# Fitting a nanobody to an ERCC4 domain

The surface this nanobody covers has three parts: a helix bearing greasy side chains, neighboring strands with aromatic and charged residues, and loops that offer polar groups. It belongs to an ERCC4 domain-containing protein from Staphylothermus marinus.

Target sequence: MGFCDYIVSVDEYFVGVERKTPSDFANSVIDNRVFNQAYMLSIIFPRSYILIEGFMFEAQAFSNFPRRAYIGALVSLSLKTAPHGQRGSVSIISVETKSDVITFLELLNKQLEEKDFTNL

Starting nanobody sequence: EVQLVESGGGQVETGGSLRLSCQASGSTDDIDALAWFRQRPGKEREFVATIAVEDGGTTYGSSVKGRFTISRDNAKSTVYLQMNSLKPEDTAVYYCYARTELLASWGQGTQVTVSS

Predicted complex (target, then binder):
Amino acid sequence: MGFCDYIVSVDEYFVGVERKTPSDFANSVIDNRVFNQAYMLSIIFPRSYILIEGFMFEAQAFSNFPRRAYIGALVSLSLKTAPHGQRGSVSIISVETKSDVITFLELLNKQLEEKDFTNL
Amino acid sequence: EVQLVESGGGQVETGGSLRLSCQASGSTDDIDALAWFRQRPGKEREFVATIAVEDGGTTYGSSVKGRFTISRDNAKSTVYLQMNSLKPEDTAVYYCYARTELLASWGQGTQVTVSS
Repeated sequence: MGFCDYIVSVDEYFVGVERKTPSDFANSVIDNRVFNQAYMLSIIFPRSYILIEGFMFEAQAFSNFPRRAYIGALVSLSLKTAPHGQRGSVSIISVETKSDVITFLELLNKQLEEKDFTNL
Repeated sequence: EVQLVESGGGQVETGGSLRLSCQASGSTDDIDALAWFRQRPGKEREFVATIAVEDGGTTYGSSVKGRFTISRDNAKSTVYLQMNSLKPEDTAVYYCYARTELLASWGQGTQVTVSS
């Protein structure tokens, strides 16, 4: 796909996943790219994820991006991407490794197939 | 549930134009966005254009921006794709897509062939 890294499609469920490293996340906050990506995901997909692979300290270490700014971006995205109006949901989730990304995608697919999800 | 039927595909020469139509039926009041995707020979399905129902906002794939226009007729539950300045690279099956709050629906696709 040309607008996100992974798609999980099961029956009528269509889920987009944009993977980012913490440094990629930080850089995309600085140039506003992540907010544009989140908007597009919210239009296209009923459900989508920005999946951060790695640890917050990597953004500070490799992109000189302060911890406060990183947390602020997570808060801002979470507020702006909560389900509202006629937009799909965009969830921001962190996992540690590339193996965790694969596990996330496998479990997402499995739970969509089993319809193992409810609203709380 | 939403059903989608595309029409308007066909063969056209380079530089020509086509207008695709997609008629939505069923639970059309639940539609939050309409879009066109395409699948070029030997490629994965790719995004072409979308229109949000909430504010009418449109977004285009970079390869079609400036040449293609997505539009919508609310009264008829119909979405259109006006394709101008067509190139051989635009040859693909074009799919209509509708997104509701929780679900996605796809049309069966319509073939567009752009000859040299």

The nanobody, our binder, has 116 residues and meets the target with its framework and its three variable loops, CDR1, CDR2 and CDR3. Numbering runs sequentially along each chain and follows no antibody scheme. Nothing here has been tested at the bench: the structures and the effects on binding are all computed.

Each mutant is built from the best design so far, called the reference, and compared with it.

## Tyrosine in place of Asp32, histidine in place of Val53, tryptophan in place of Glu101

With these changes, one in each CDR, predicted binding drops sharply. In the starting design, Asp32 hydrogen-bonds to the target's Gln86, Val53 rests against that same glutamine, and Glu101 grazes the target's Pro46. Three rings may be too bulky here, but the mutant has no reliable bound structure in which to check.

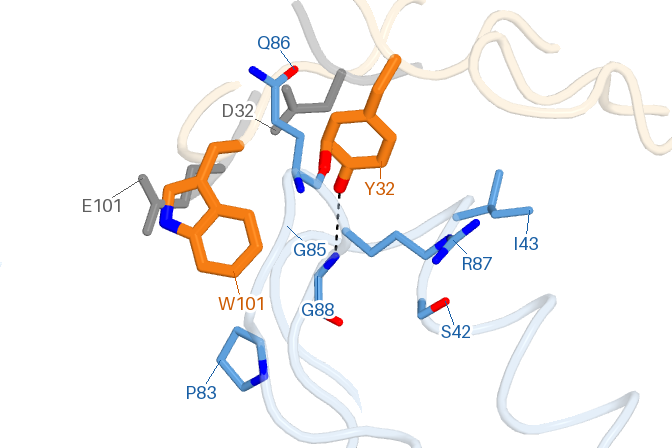
Tyrosine in place of Asp32 and tryptophan in place of Glu101 near the target's Gln86 and Arg87, with old side chains gray, new ones orange and target residues blue. These views use one predicted model apiece and draw its polar contacts as dashes; only those that persist from model to model count as bonds in the text.

## Glutamine in place of Glu101

What this CDR3 change does to modelled binding is improve it. Where glutamate only brushes the target's Pro46, glutamine forms a hydrogen bond to the backbone of the target's Arg87. The two side chains are nearly the same size, but an amide can donate a hydrogen bond and a carboxylate cannot, which plausibly explains the gain. This mutant becomes the reference.

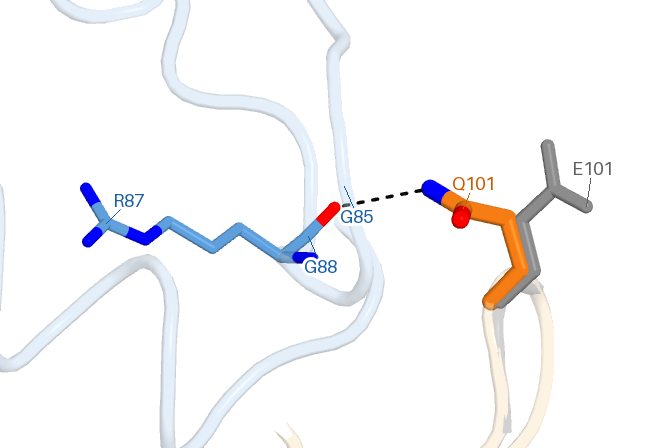
Glutamine in place of Glu101, beside the target's Gly85, Arg87 and Gly88.

## Serine in place of Ala52

Relative to the reference, serine at this CDR2 position is predicted to strongly disfavor complex formation. Both side chains sit against Ile43 on the target's helix, so the contacts alone do not explain the loss. One possibility is that the added hydroxyl gives up water and finds only hydrocarbon in exchange.

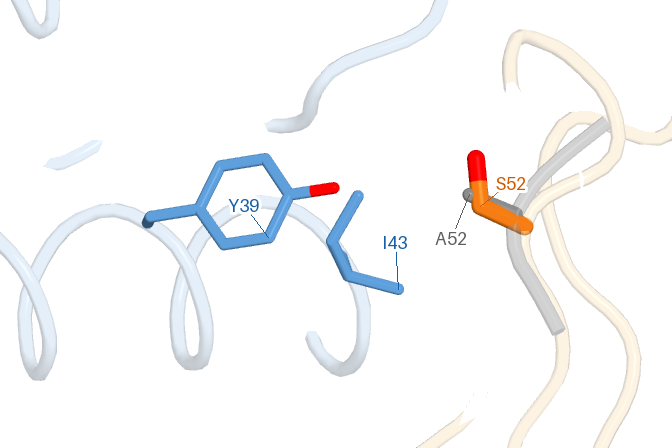
Serine in place of Ala52, with the target's Tyr39 and Ile43.

## Threonine in place of Arg99, aspartate in place of Leu102, lysine in place of Ala104

Evaluated together, these CDR3 changes badly hurt computed binding. In the reference, Arg99 hydrogen-bonds to the target's backbone at Ser42, Ile43 and Gln86, bridging helix and loop. Leu102 and Ala104 use their own backbones to bond with the target's Arg47 and Glu12, respectively. The mutant cannot be placed with confidence. Threonine seems too short to replace arginine's bridge, though the two new charges could also matter.

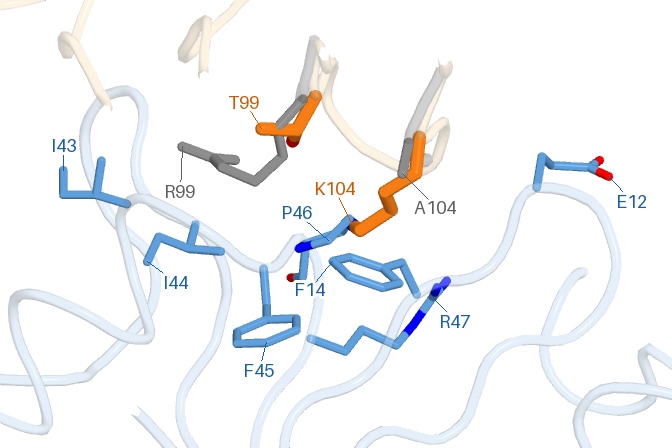
Threonine in place of Arg99 and lysine in place of Ala104, overlaid on the reference pose near the target's Glu12, Phe14 and Ile43.

## Valine in place of Thr50, glutamate in place of Tyr97, proline in place of Arg99

Introducing this trio greatly decreases predicted affinity, and no convincing complex emerges. Thr50 in CDR2 and Tyr97 in CDR3 normally lean on the target's Ile44, with the tyrosine also reaching the target's Phe14. Glutamate would bring a charge to that oily patch, while proline has none of arginine's hydrogen-bond donors. Either could be costly.

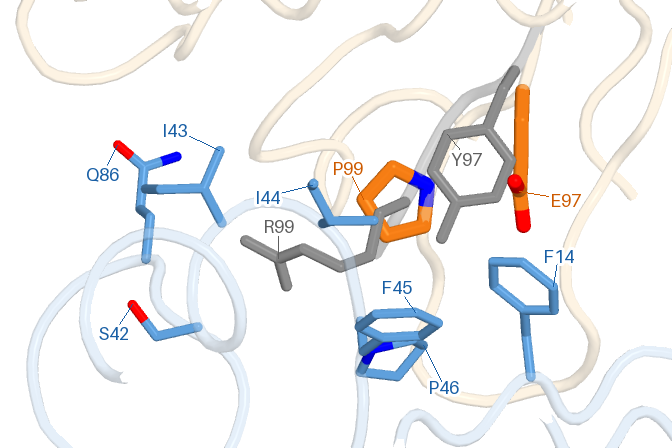
Proline in place of Arg99 and glutamate in place of Tyr97, overlaid on the reference pose by the target's Phe14, Ile44 and Gln86.

## Glutamine in place of Val53

With glutamine at this CDR2 position, predicted binding holds steady. Valine hardly reaches the target's Gln86 in the current reference, and the longer glutamine settles against it. An added contact need not bring a net benefit, and the reference keeps Val53.

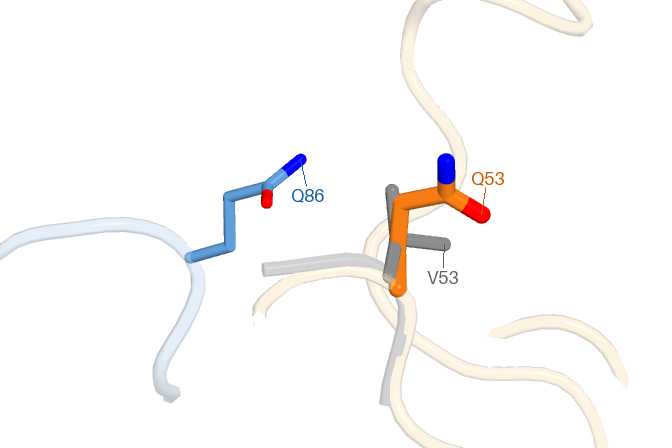
Glutamine in place of Val53, next to the target's Gln86.

## Tryptophan in place of Ala52

The effect of tryptophan on modelled binding is a steep reduction. Alanine's lone methyl group lies against the target's Ile43, whereas the mutant finds no dependable position. The likely reading is that the double ring needs more room than the helix leaves.

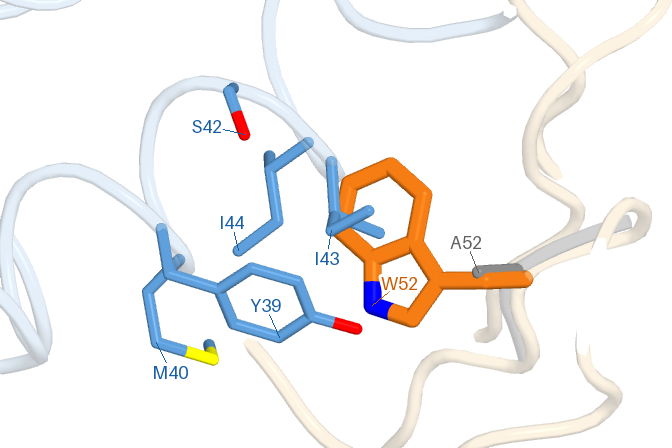
Tryptophan in place of Ala52, overlaid on the reference pose beside the target's Tyr39, Met40 and Ile43.

## Leucine in place of both Asp32 and Ala52, valine in place of Asp55

Compared with the reference, this combination seems to disfavor the complex in the model. Leu32 still touches the target's Gln86 but cannot keep aspartate's hydrogen bond. Leu52 meets that glutamine instead of the target's Ile43, and position 55 trades a hydrogen bond to the target's Tyr39 for a backbone bond, again to Gln86.

Elsewhere, the binder's Ala33 and Arg99 lose contacts with the helix, and Glu54 loses its salt bridge to the target's Arg87. A looser hold on the helix may contribute to the decline.

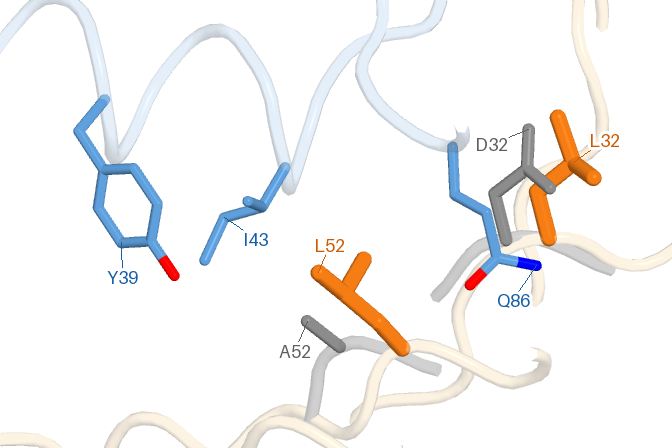
Leucine in place of both Ala52 and Asp32, with the target's Tyr39, Ile43 and Gln86.

## Histidine in place of Thr59, isoleucine in place of Tyr97, glutamine in place of Leu102

Assessed as a set, these changes hurt predicted binding. There are new contacts: His59 in CDR2 reaches the target's Tyr39, Gln102 adds a hydrogen bond to the target's Arg47, and framework Phe37 meets the target's Ile44. But Ile97 keeps only the target's Phe14, giving up tyrosine's packing and hydrogen bond at Ile44, and the binder's Glu54 loses its salt bridge. The losses apparently outweigh the gains.

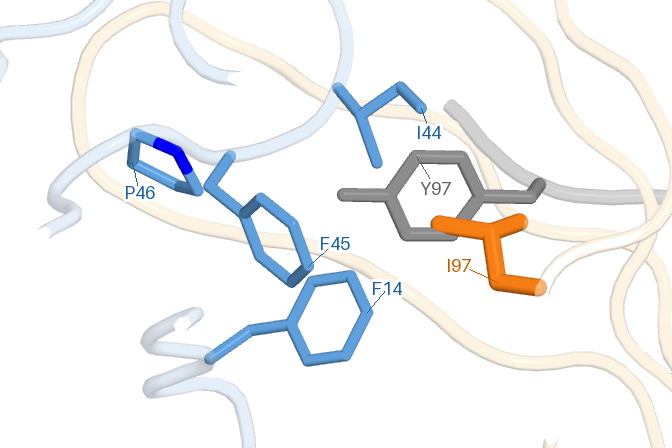
Isoleucine in place of Tyr97, among the target's Phe14, Ile44, Phe45 and Pro46.

## Isoleucine in place of both Ala52 and Leu103

Introducing the two isoleucines increases expected affinity. Ile52 keeps alanine's contact with the target's Ile43 and extends to the target's Gln86. Ile103, in CDR3, lies against the target's Glu12 and Tyr13 just as leucine does.

Nearby, the binder's Val53 gains a backbone hydrogen bond to Gln86 and its Thr59 meets Ile43, although Ala33 and Arg99 lose helix contacts and Glu54 its salt bridge. The mutant with Leu52 shares those losses, so keeping position 52 on the helix may be what matters, but neither isoleucine is tested alone. Both enter the reference.

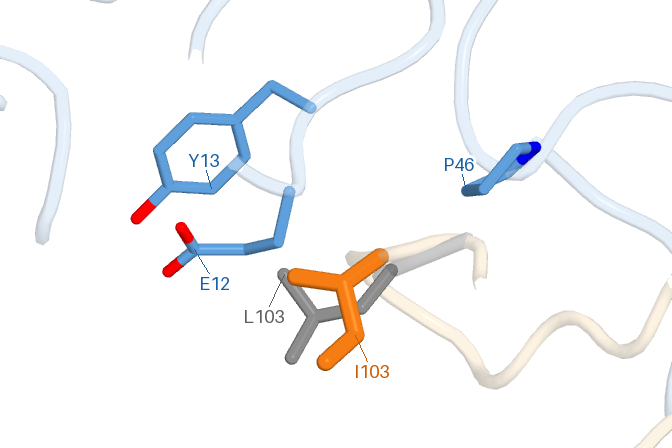
Isoleucine in place of Leu103, near the target's Glu12, Tyr13 and Pro46.

## Leucine in place of Asp32

When this CDR1 change is tried alone, computed binding falls steeply. Aspartate hydrogen-bonds to the target's Gln86, which leucine's side chain cannot do. This reference may depend on that bond, though the mutant yields no trustworthy complex to confirm it.

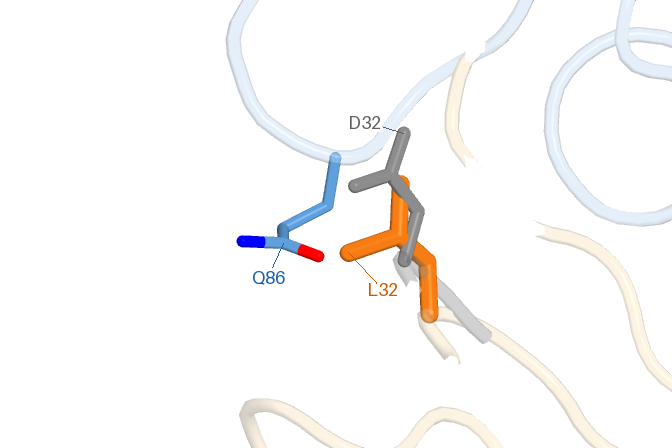
Leucine in place of Asp32, beside the target's Gln86.

## Serine in place of Asp30, leucine in place of Asp32

What this CDR1 pair does to predicted binding is reduce it severely, again leaving the binder's placement uncertain. Asp30 has no consistent contact with the target, and serine there evidently does not make up for replacing Asp32, the partner of the target's Gln86.

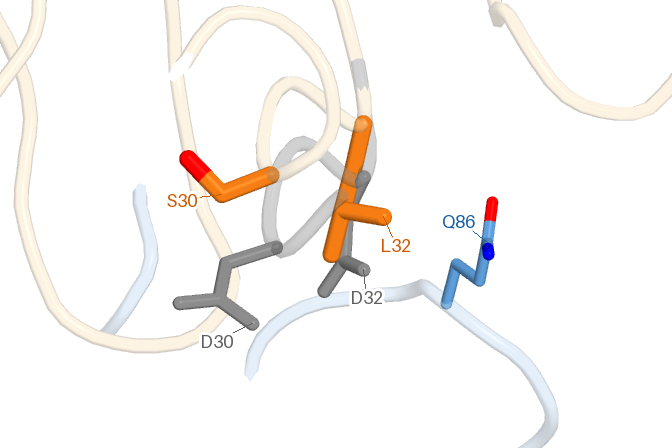
Leucine in place of Asp32 and serine in place of Asp30, with the target's Gln86.

## Leucine in place of Asp32, threonine in place of Ala33, tryptophan in place of Tyr97

Relative to the reference, these changes are predicted to favor complex formation. Leu32 rests on the target's Gln86 without a hydrogen bond. Thr33 presses on the target's Ile43 and bonds to its backbone, where alanine makes only glancing contact. Trp97 preserves tyrosine's contacts with the target's Phe14 and Ile44, including the backbone hydrogen bond, and its broader ring also reaches the target's Phe45.

Around them, the binder's Thr50 shifts from Ile43 to Ile44, and its Arg99 regains Ile44. Ile52 and Val53 lose interactions with the target's Gln86, and the binder's Glu1 comes near the like-charged target Glu12.

A firmer seat on the helix may make Asp32's hydrogen bond dispensable, so leucine could be merely tolerated. All three changes carry forward.

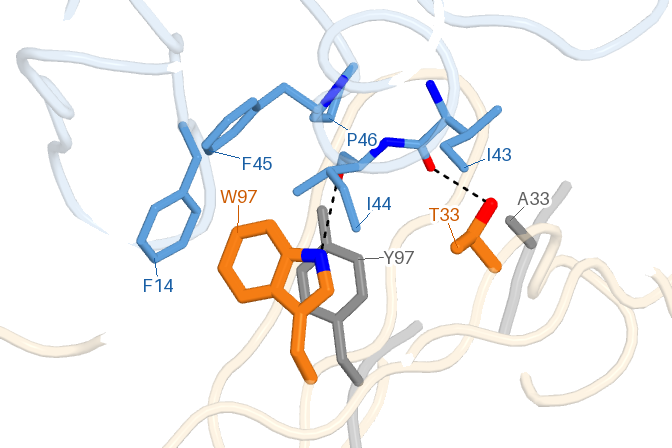
Tryptophan in place of Tyr97 and threonine in place of Ala33, with the target's Phe14, Ile43, Ile44 and Phe45.

## Isoleucine in place of Thr50, asparagine in place of Ile52, phenylalanine in place of Ala104

On evaluation, this set hurts modelled binding heavily and gives no credible bound arrangement. Asparagine would replace Ile52's hydrocarbon with a polar group beside the target's Ile43, recalling the earlier serine. Thr50 lies against the target's Ile44, and Ala104 against the target's Phe14 and Pro46, where larger residues may not fit. These possible causes cannot be separated.

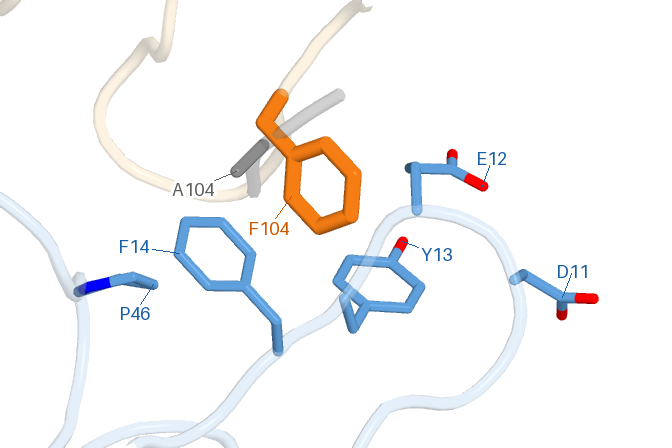
Phenylalanine in place of Ala104, near the target's Glu12, Phe14 and Pro46.

## Valine in place of Thr50, serine in place of both Arg99 and Thr100

Putting these changes into the binder sharply lowers its predicted affinity, with no well-defined complex to inspect. Valine resembles Thr50 in shape, and Thr100 only skims the target's Pro46. Suspicion therefore falls on losing Arg99, which bonds to the target's backbone at Ile43 and Gln86.

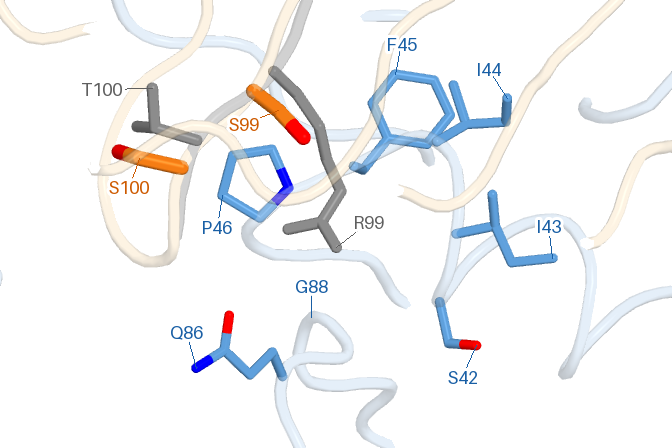
Serine in place of both Arg99 and Thr100, by the target's Ile43, Pro46 and Gln86.

## Leucine in place of Arg99

With only the arginine replaced, binding plunges in the model, and the binder has no assured position. Arg99 lies along the target from Ile43 to Pro46 while donating hydrogen bonds to its backbone. Leucine offers hydrocarbon but lacks both the reach and the donors, suggesting that greasy contact alone is not enough here.

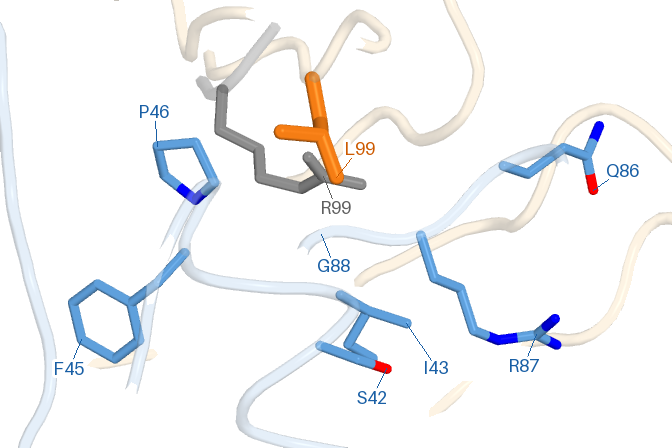
Leucine in place of Arg99, with the target's Ile43, Phe45, Pro46 and Gln86.

## Serine in place of Glu54, threonine in place of Gly57, leucine in place of Thr100

The effect of these changes on computed binding is an improvement. All lie at the rim of the interface. In CDR2, Ser54 brushes the target's Gln86 as glutamate does, and Thr57 just reaches the target's Tyr39. In CDR3, Leu100 stays at the edge of the target's Pro46. The binder's Gln101 gains contact with Gln86, but such small differences do not clearly explain the result. This mutant becomes the reference.

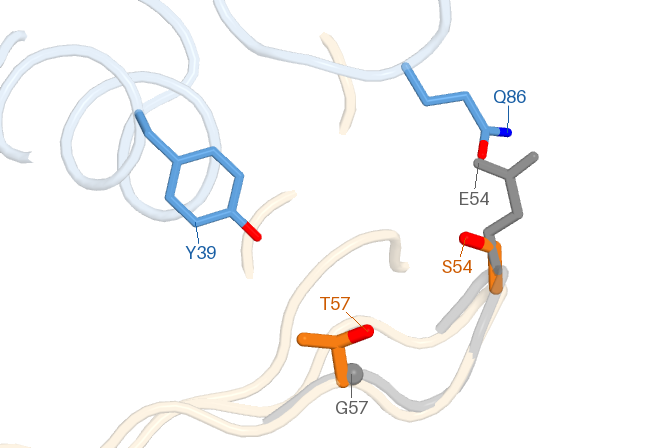
Serine in place of Glu54 and threonine in place of Gly57, near the target's Tyr39 and Gln86.

## Lysine in place of Leu32, threonine in place of Leu100, glycine in place of Gln101

Against the reference, this mutant is predicted to be far less inclined to form a complex, and its placement is unresolved. Glycine removes the side chain that touches the target's Gln86 and bonds to the backbone of its Arg87. Lysine would bring positive charge toward that same arginine-bearing loop. Both are plausible liabilities, and restoring Thr100 may also contribute.

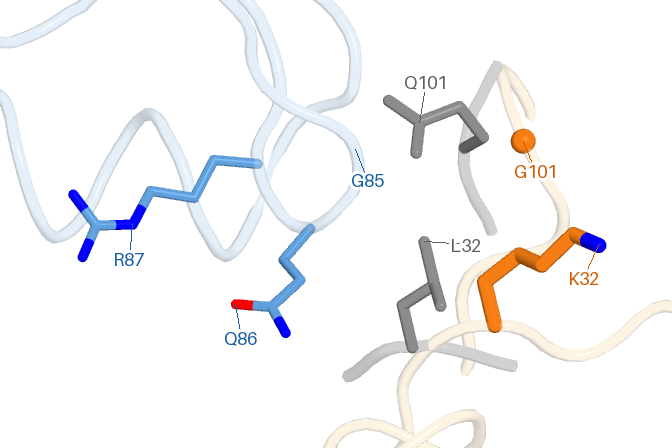
Glycine in place of Gln101 and lysine in place of Leu32, beside the target's Gly85, Gln86 and Arg87.

## Glutamine in place of Leu32, methionine in place of Thr33, tyrosine in place of Trp97

Evaluated together, these changes greatly hurt expected binding. Gln32 still meets the target's Gln86, though the binder's Gln101 no longer does. Met33 rests on the target's Ile44, abandoning threonine's packing and hydrogen bond at Ile43. Tyr97 keeps the target's Phe14 and the backbone bond to Ile44, but loses close packing with Ile44 and Phe45. The pattern suggests that fit around the end of the helix matters.

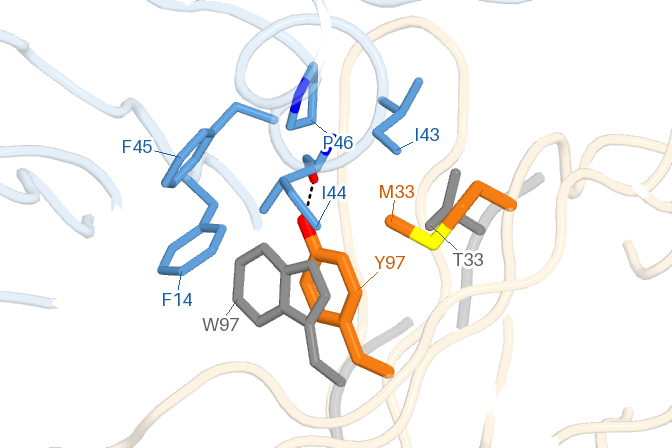
Tyrosine in place of Trp97 and methionine in place of Thr33, with the target's Phe14, Ile43, Ile44 and Phe45.

## The resulting design

The best design overall is the reference that acquires Ser54, Thr57 and Leu100. It also carries Leu32, Thr33, Ile52, Trp97, Gln101 and Ile103, and is predicted to bind far better than the start, through a confidently modelled interface.

Final sequence: EVQLVESGGGQVETGGSLRLSCQASGSTDDILTLAWFRQRPGKEREFVATIIVSDGTTTYGSSVKGRFTISRDNAKSTVYLQMNSLKPEDTAVYYCWARLQLIASWGQGTQVTVSS

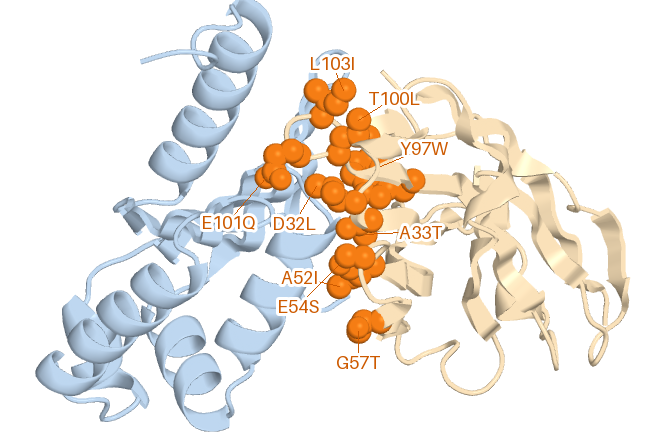
The whole final complex, with the target pale blue, the binder pale orange and side chains that differ from the start as orange spheres.

## What this target wants from a binder

The predictions favor covering the target's Phe14, Ile43 and Ile44 while hydrogen-bonding to the backbone at the end of the helix. The binder's Arg99 both packs and bonds there, and every mutant lacking it fares far worse. Trp97 and Thr33 play the same double role, pointing to an aromatic hydrogen-bond donor at 97 and a compact hydroxyl-bearing residue at 33, although neither is tested alone. Position 52 appears to suit a modest nonpolar side chain that stays on the helix, such as alanine or isoleucine.

Around this center, the model prefers a neutral amide to an acid at binder position 101, facing the backbone of the target's Arg87. Binder residues 102 to 104 meet the target's Glu12, Tyr13, Phe14 and Arg47, partly through backbone bonds. Framework Phe37, Phe47 and Trp106 add aromatic cover, though they are never varied.

The predictions argue against polar or very bulky residues at 52, against replacing Arg99 and, less directly, against losing the ring at 97. They also counsel judging each change in context: leucine in place of Asp32 is costly alone, yet belongs to an improved design when Thr33 and Trp97 arrive with it.